The target is a carbohydrate binding domain-containing protein from Actinomycetes.

Target sequence: MPAGWIDDFEGYAGDDVALGEAYTHLNAHTLTLSPDHKSSGSYGLAYAYDFTGAAFTGIGRPVVADWSGFTSLALWLRGDGSENAGALEIVADGVAFQYRFPLDDTSGQEIKVPFGEFEPAPWDTEHATAVLDAARLAKVTAFNLYLGRGGGTVTKGVVHVDDIRAE

Starting minibinder: MSKYTKAQLKLIQTASMFEEVDPELAEKFYKLIKKVKKNVKSGKPKVDDAEIEALFQEAYDKIKKAENQ

Predicted complex (target, then binder):
């Protein structure tokens, strides 16, 4: 993959087992490769959540990279129309930085998030004023993608993602 | 594209992460989420940002106190 890219979902040859092995997993969900909902290539990610137990789920992967030359995180996102919500997370220089997004749009669209719009995790009192700047971006260690119950009644759904990268 | 402000989305997404570790705090988050959704649905898009910030300050204070135990 090009510099700055996390996943275009083309490297698995349609094998959902290989996809699942490439990610870390927290709580209940299913990952499958989707030929039907994608931005490019043969496949995107279908990220199916289940909040009947824990109220949130997460996937992640190590990204050991110098992103100081990039300005934004970009991905294609198709929500499921629910009132649930997600979070993008970049771990850089020992700090988890997050950006939150709704799941209500079902049309599929490019999401571009300037790194300056990411904020430390709400519970990280030690780093509450930290900024995801070029110095921290030189030391990226992980990317995580969370989905969580948004206070309504929908506990199951599918979110689609493709072409996750720094730009 | 979103009918919610950045502060409202932060509130909505964060509540689920407290359910297991601090159910009382999570309930406060969900109560405020219900209020925010009702106001947005009724055509009152003004965000009660001060109330949201106060709840996050309460959350920070509880976490900080727990870290010092």

Every structure and binding outcome here is a computed prediction; nothing was measured.

## Mutant 1

Will the target be bound less tightly after K10→R + I63→M?

Prediction: Yes, less tightly. In the starting design, K10 on helix 1 lies against the target's R100 and P122 and forms a salt bridge with E119, while I63 on helix 3 meets the target's W123 and T125. The mutant has no reliable pose, so either longer side chain could be responsible. The starting design remains the current lead.

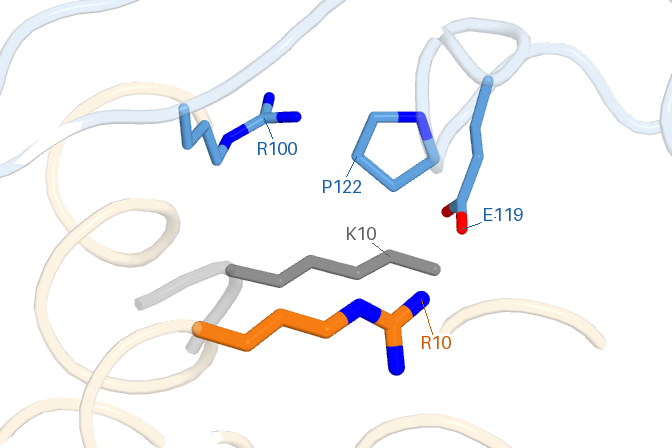
K10→R near target R100, E119 and P122, with the old side chain gray, the new one orange and target residues blue. These views use one predicted model apiece and draw its polar contacts as dashes; some don't hold up in repeat predictions, and the text doesn't count them.

## Mutant 2

Is binding worse or better with K37→L?

Prediction: Neither; about the same. K37, on helix 2, forms a salt bridge with target E83 and a hydrogen bond to the G150 backbone. Leucine can make neither but rests against E83 and G151, and binder K3 gains a salt bridge with target D104. The lysine's bonds appear replaceable, but the substitution is not kept.

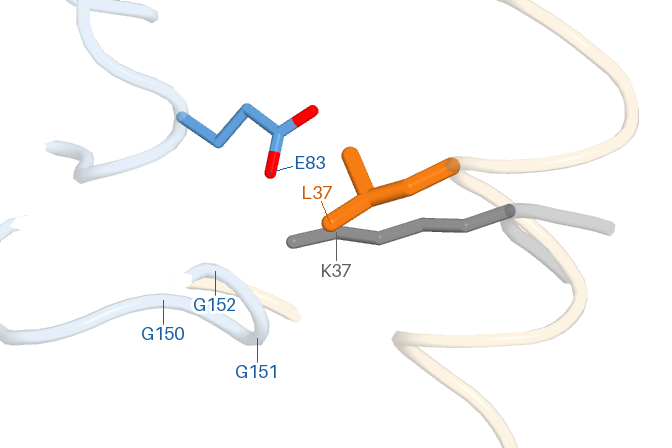
K37→L beside target E83, G150 and G151.

## Mutant 3

Does the L9→Q + E19→R mutant hold the target as well as before?

Prediction: No, far less well, and it is dropped. On helix 1, L9 touches target P102 and E19 pairs with target R149. No dependable pose emerges. A polar residue against proline could be costly, as could one arginine facing another.

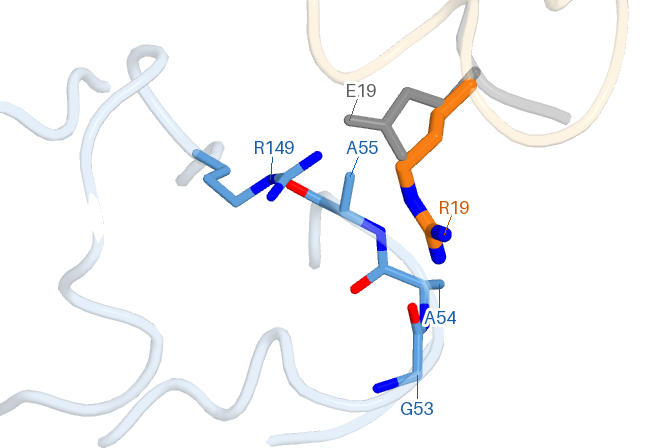
E19→R laid onto the earlier pose, near target A55 and R149.

## Mutant 4

Is F18→V a help, a hindrance or neither?

Prediction: A hindrance, so F18 stays. This helix 1 residue only grazes target W123, yet with valine the binder finds no convincing pose. So light a contact hardly explains the loss; the ring may also support the binder's fold.

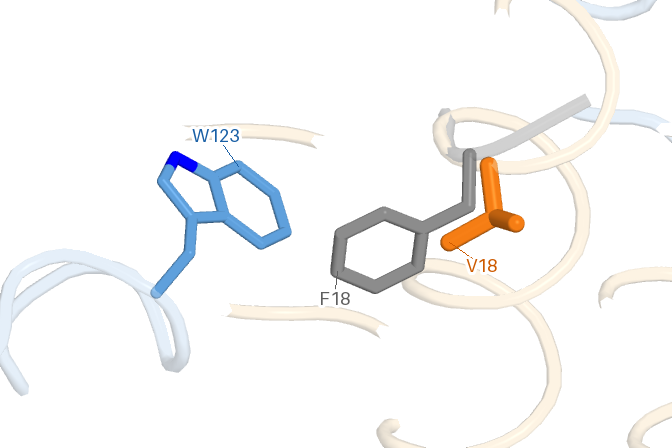
F18→V near target W123.

## Mutant 5

Will the target be bound less tightly after L9→M + S16→R?

Prediction: Yes, much less tightly, and the pair is discarded. L9 meets target P102, while little S16, also on helix 1, nestles against target A55, G148 and R149. The mutant's pose is uncertain. Arginine may be too bulky there, though methionine could also contribute.

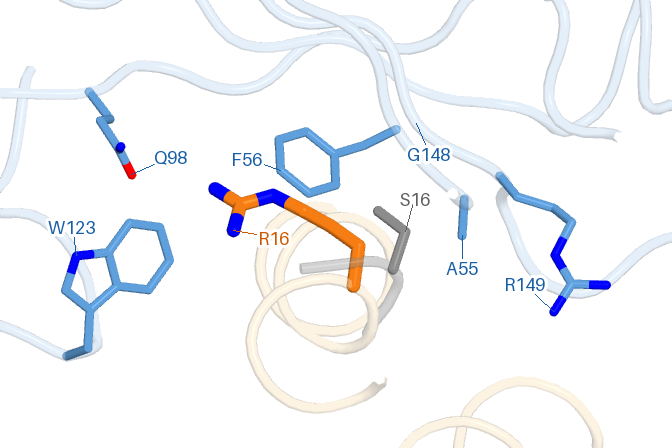
S16→R laid onto the earlier pose, near target A55, G148 and R149.

## Mutant 6

Is binding worse or better with I12→A + Q13→I?

Prediction: Better, and this becomes the current lead. On helix 1, alanine only brushes target G150, where I12 was packed. I13 gives up glutamine's hydrogen bond to target R100 but keeps contact with A85, A87 and R100 and adds G86. A nonpolar side chain plausibly suits these small strand residues, although the substitutions' separate effects are unknown.

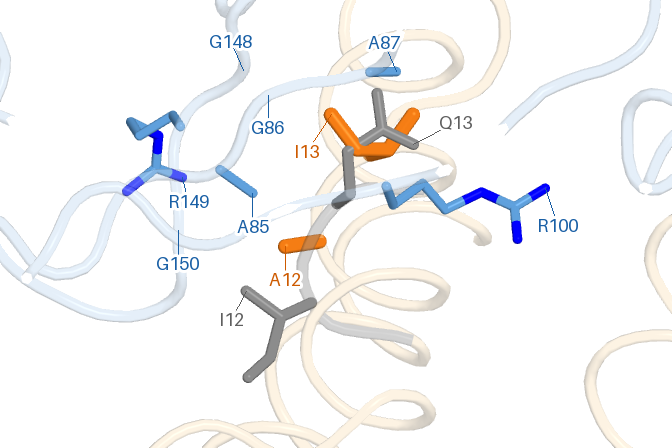
Q13→I and I12→A near target A85, G86, A87, R100 and G150.

## Mutant 7

Does the I33→V mutant hold the target as well as before?

Prediction: Yes, and even better, so it takes the lead. On helix 2, isoleucine skims target G151 and valine skims G150. These faint contacts do not explain the gain.

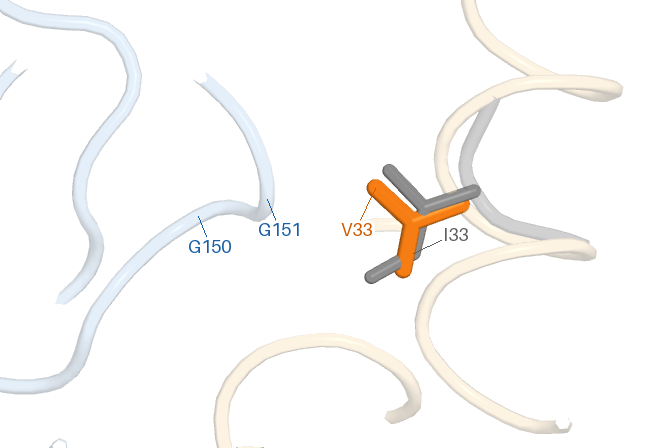
I33→V beside target G150 and G151.

## Mutant 8

Is Y60→R a help, a hindrance or neither?

Prediction: A help, and it is carried forward. In the current lead, Y60 on helix 3 touches only target T125. Arginine keeps that contact, adds W123 and hydrogen-bonds to the P122 backbone. Its flexible chain probably lets it lie along this loop while reaching a carbonyl.

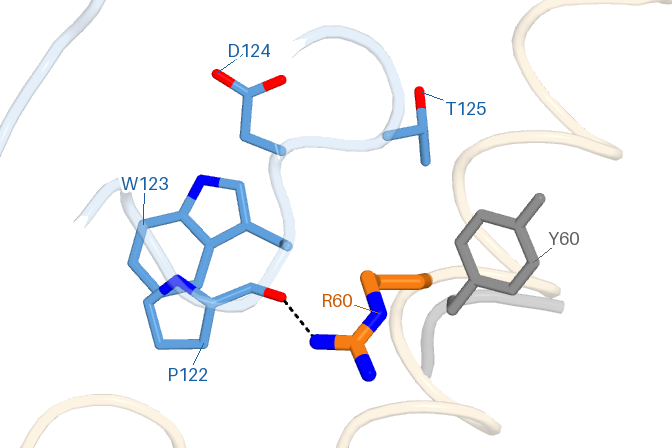
Y60→R against the target loop from P122 to T125.

## Mutant 9

Will the target be bound less tightly after E67→Q?

Prediction: No, about equally tightly. E67, near the end of helix 3, hydrogen-bonds to target T125, whereas glutamine makes no lasting contact. That bond seems to matter little. The current lead is unchanged.

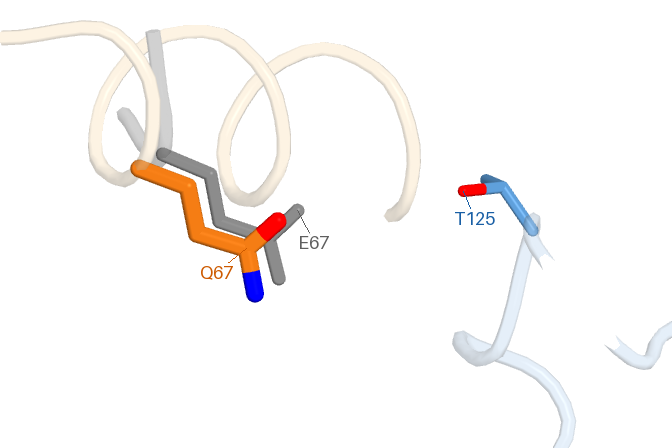
E67→Q near target T125.

## Mutant 10

Is binding worse or better with L9→Y?

Prediction: Much worse, so leucine stays. Both side chains touch target R100, F101 and P102. With tyrosine, however, binder I13 loses target A87 and picks up L147 and G148, suggesting that the larger ring nudges helix 1 out of its seat.

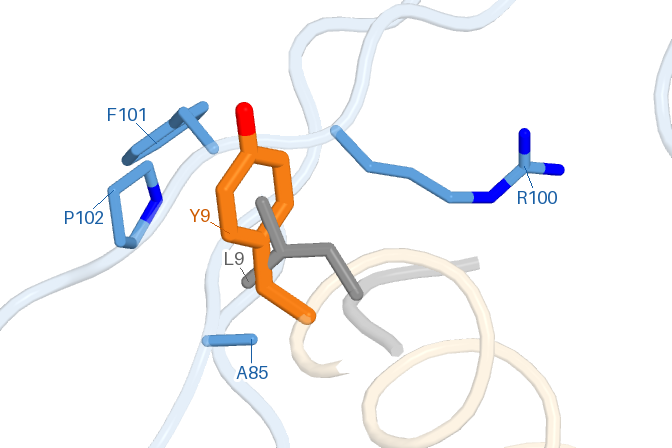
L9→Y beside target A85, R100, F101 and P102.

## Mutant 11

Does the Y4→E + I63→V mutant hold the target as well as before?

Prediction: Yes, and even better; both substitutions join the current lead. Y4, early in helix 1, touches target E83, P102 and D104, while glutamate has no stable contact. V63 reaches target T125 as well as the W123 that isoleucine touches. Valine may fit that loop better, but neither substitution can be credited alone.

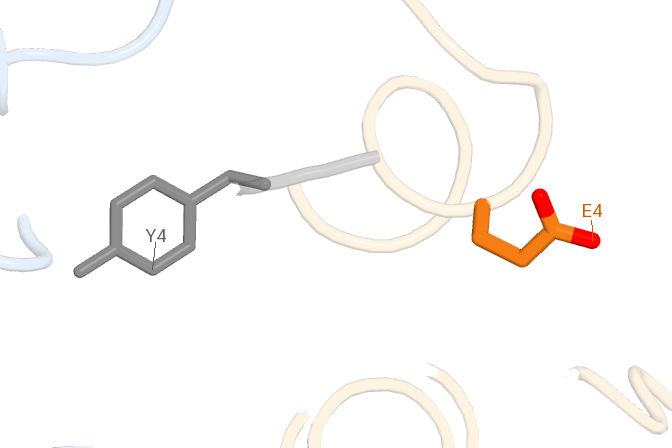
Y4→E, with the old binder laid onto the new pose and no target residue close enough to draw.

## Mutant 12

Is L9→S + F56→K a help, a hindrance or neither?

Prediction: A severe hindrance, and it is set aside. Serine keeps target F101 and P102 but loses leucine's contacts with A85 and R100. On helix 3, lysine trades binder F56's packing against target P122 for a salt bridge with E119. The new charge pair apparently cannot make up for the nonpolar contact lost across the two sites.

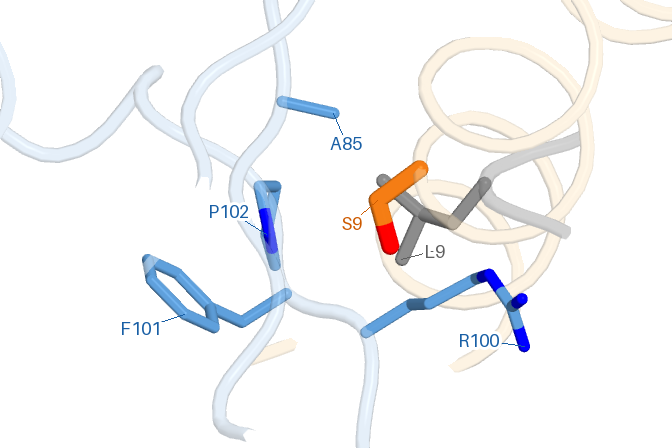
L9→S beside target A85, R100, F101 and P102.

## Mutant 13

Will the target be bound less tightly after S2→K + K37→L?

Prediction: No, about as tightly, and neither is kept. Position 2, in the opening loop, has no persistent contact either way. K37 now only brushes target E83; leucine settles against G151, while binder K41 pairs with E83. Again, lysine at 37 looks dispensable.

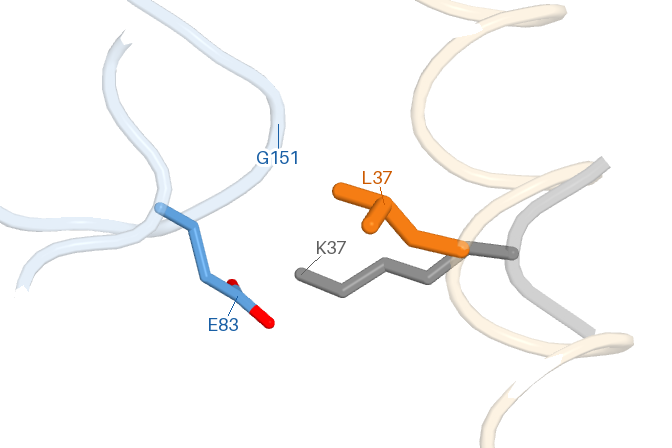
K37→L near target E83 and G151.

## Mutant 14

Is binding worse or better with K37→R + R60→L?

Prediction: Worse, so the current lead stands. R37 gains a salt bridge with target E83 and hydrogen bonds to the E83 and G150 backbones. L60 still touches target W123 and T125 but cannot hydrogen-bond to P122. That loss is the likelier cause, given the tolerance seen at 37, though it is not isolated.

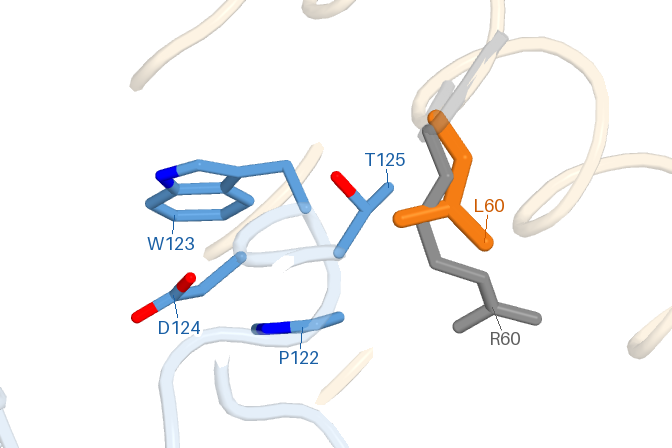
R60→L against the target loop from P122 to T125.

## Mutant 15

Does the F56→M + K65→A mutant hold the target as well as before?

Prediction: No, less well, and it is not adopted. Binder F56 rests on target P122, which methionine scarcely reaches. Position 65, also on helix 3, stays clear of the target. Losing favorable ring-on-proline packing may explain the result, though K65→A could act indirectly.

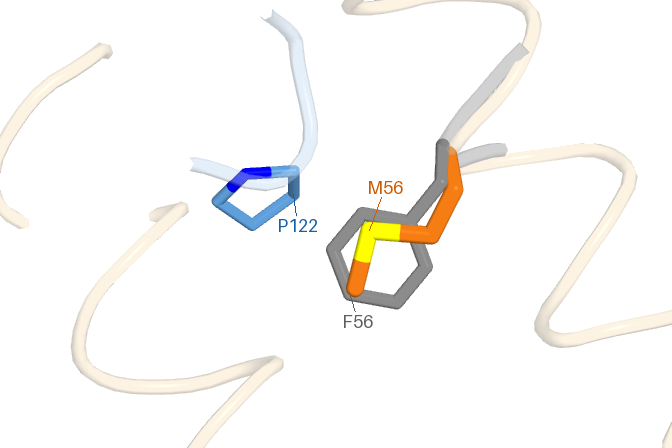
Binder F56→M beside target P122.

## Mutant 16

Is R60→L + V63→S a help, a hindrance or neither?

Prediction: A hindrance, and it is dropped. L60 loses the hydrogen bond to target P122 and the contact with W123, keeping only T125. Serine gives up valine's contacts with both W123 and T125. Together they probably loosen helix 3's grip on this loop.

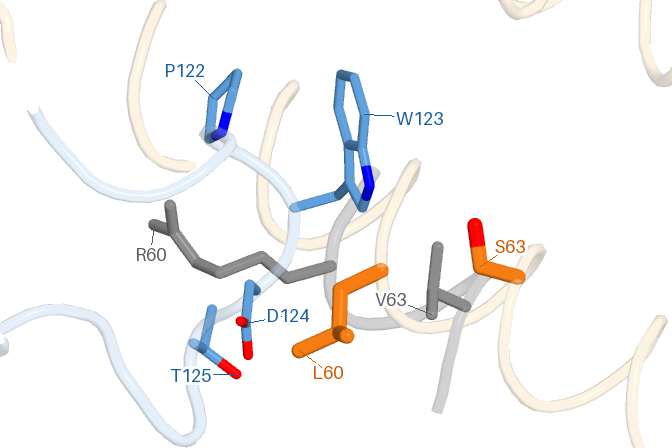
R60→L and V63→S near target P122, W123 and T125.

## What the target favors

The best design is mutant 11, which carries Y4→E + I12→A + Q13→I + I33→V + Y60→R + I63→V. It is predicted to bind far better than the starting design, with a confidently modelled interface.

Final sequence: MSKETKAQLKLAITASMFEEVDPELAEKFYKLVKKVKKNVKSGKPKVDDAEIEALFQEARDKVKKAENQ

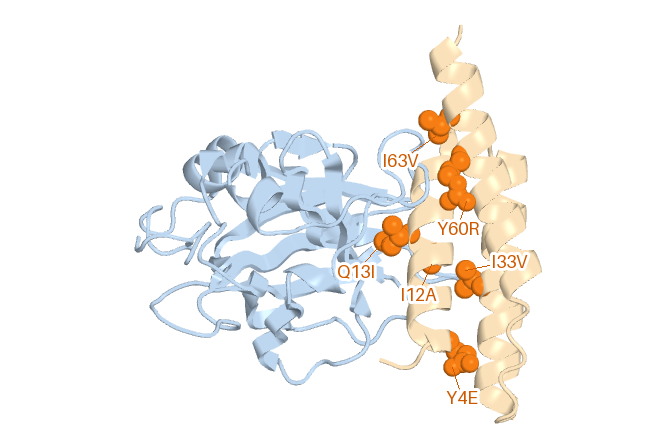
The final complex, with the target pale blue, the binder pale orange and side chains that differ from the start as orange spheres.

On helix 1, the predictions favor nonpolar side chains of moderate size: L9 against target R100 to P102, and I13 over target A85 to A87, introduced alongside the small A12. Every mutant replacing L9 fares far worse, although only tyrosine is tried alone. Binder K10 supplies a salt bridge with target E119, S16 fits beside target A55 and G148, and F18 touches target W123. Binder M17, never varied, sits among the target's F56, W123 and Y146.

On helix 3, they favor an aromatic F56 against target P122, an R60 that both packs and bonds to the loop backbone, and a compact, nonpolar V63 against target W123 and T125. On helix 2, they prefer valine to isoleucine at 33, while the polar bonds from binder positions 37 and 67 appear optional.

The predictions argue against replacing L9 or shrinking F18 and, on evidence from paired substitutions, against arginine at 16 or 19, leucine at 60 and giving up the ring at 56. A new salt bridge is no guarantee of better predicted binding when packing or a backbone hydrogen bond is lost with it.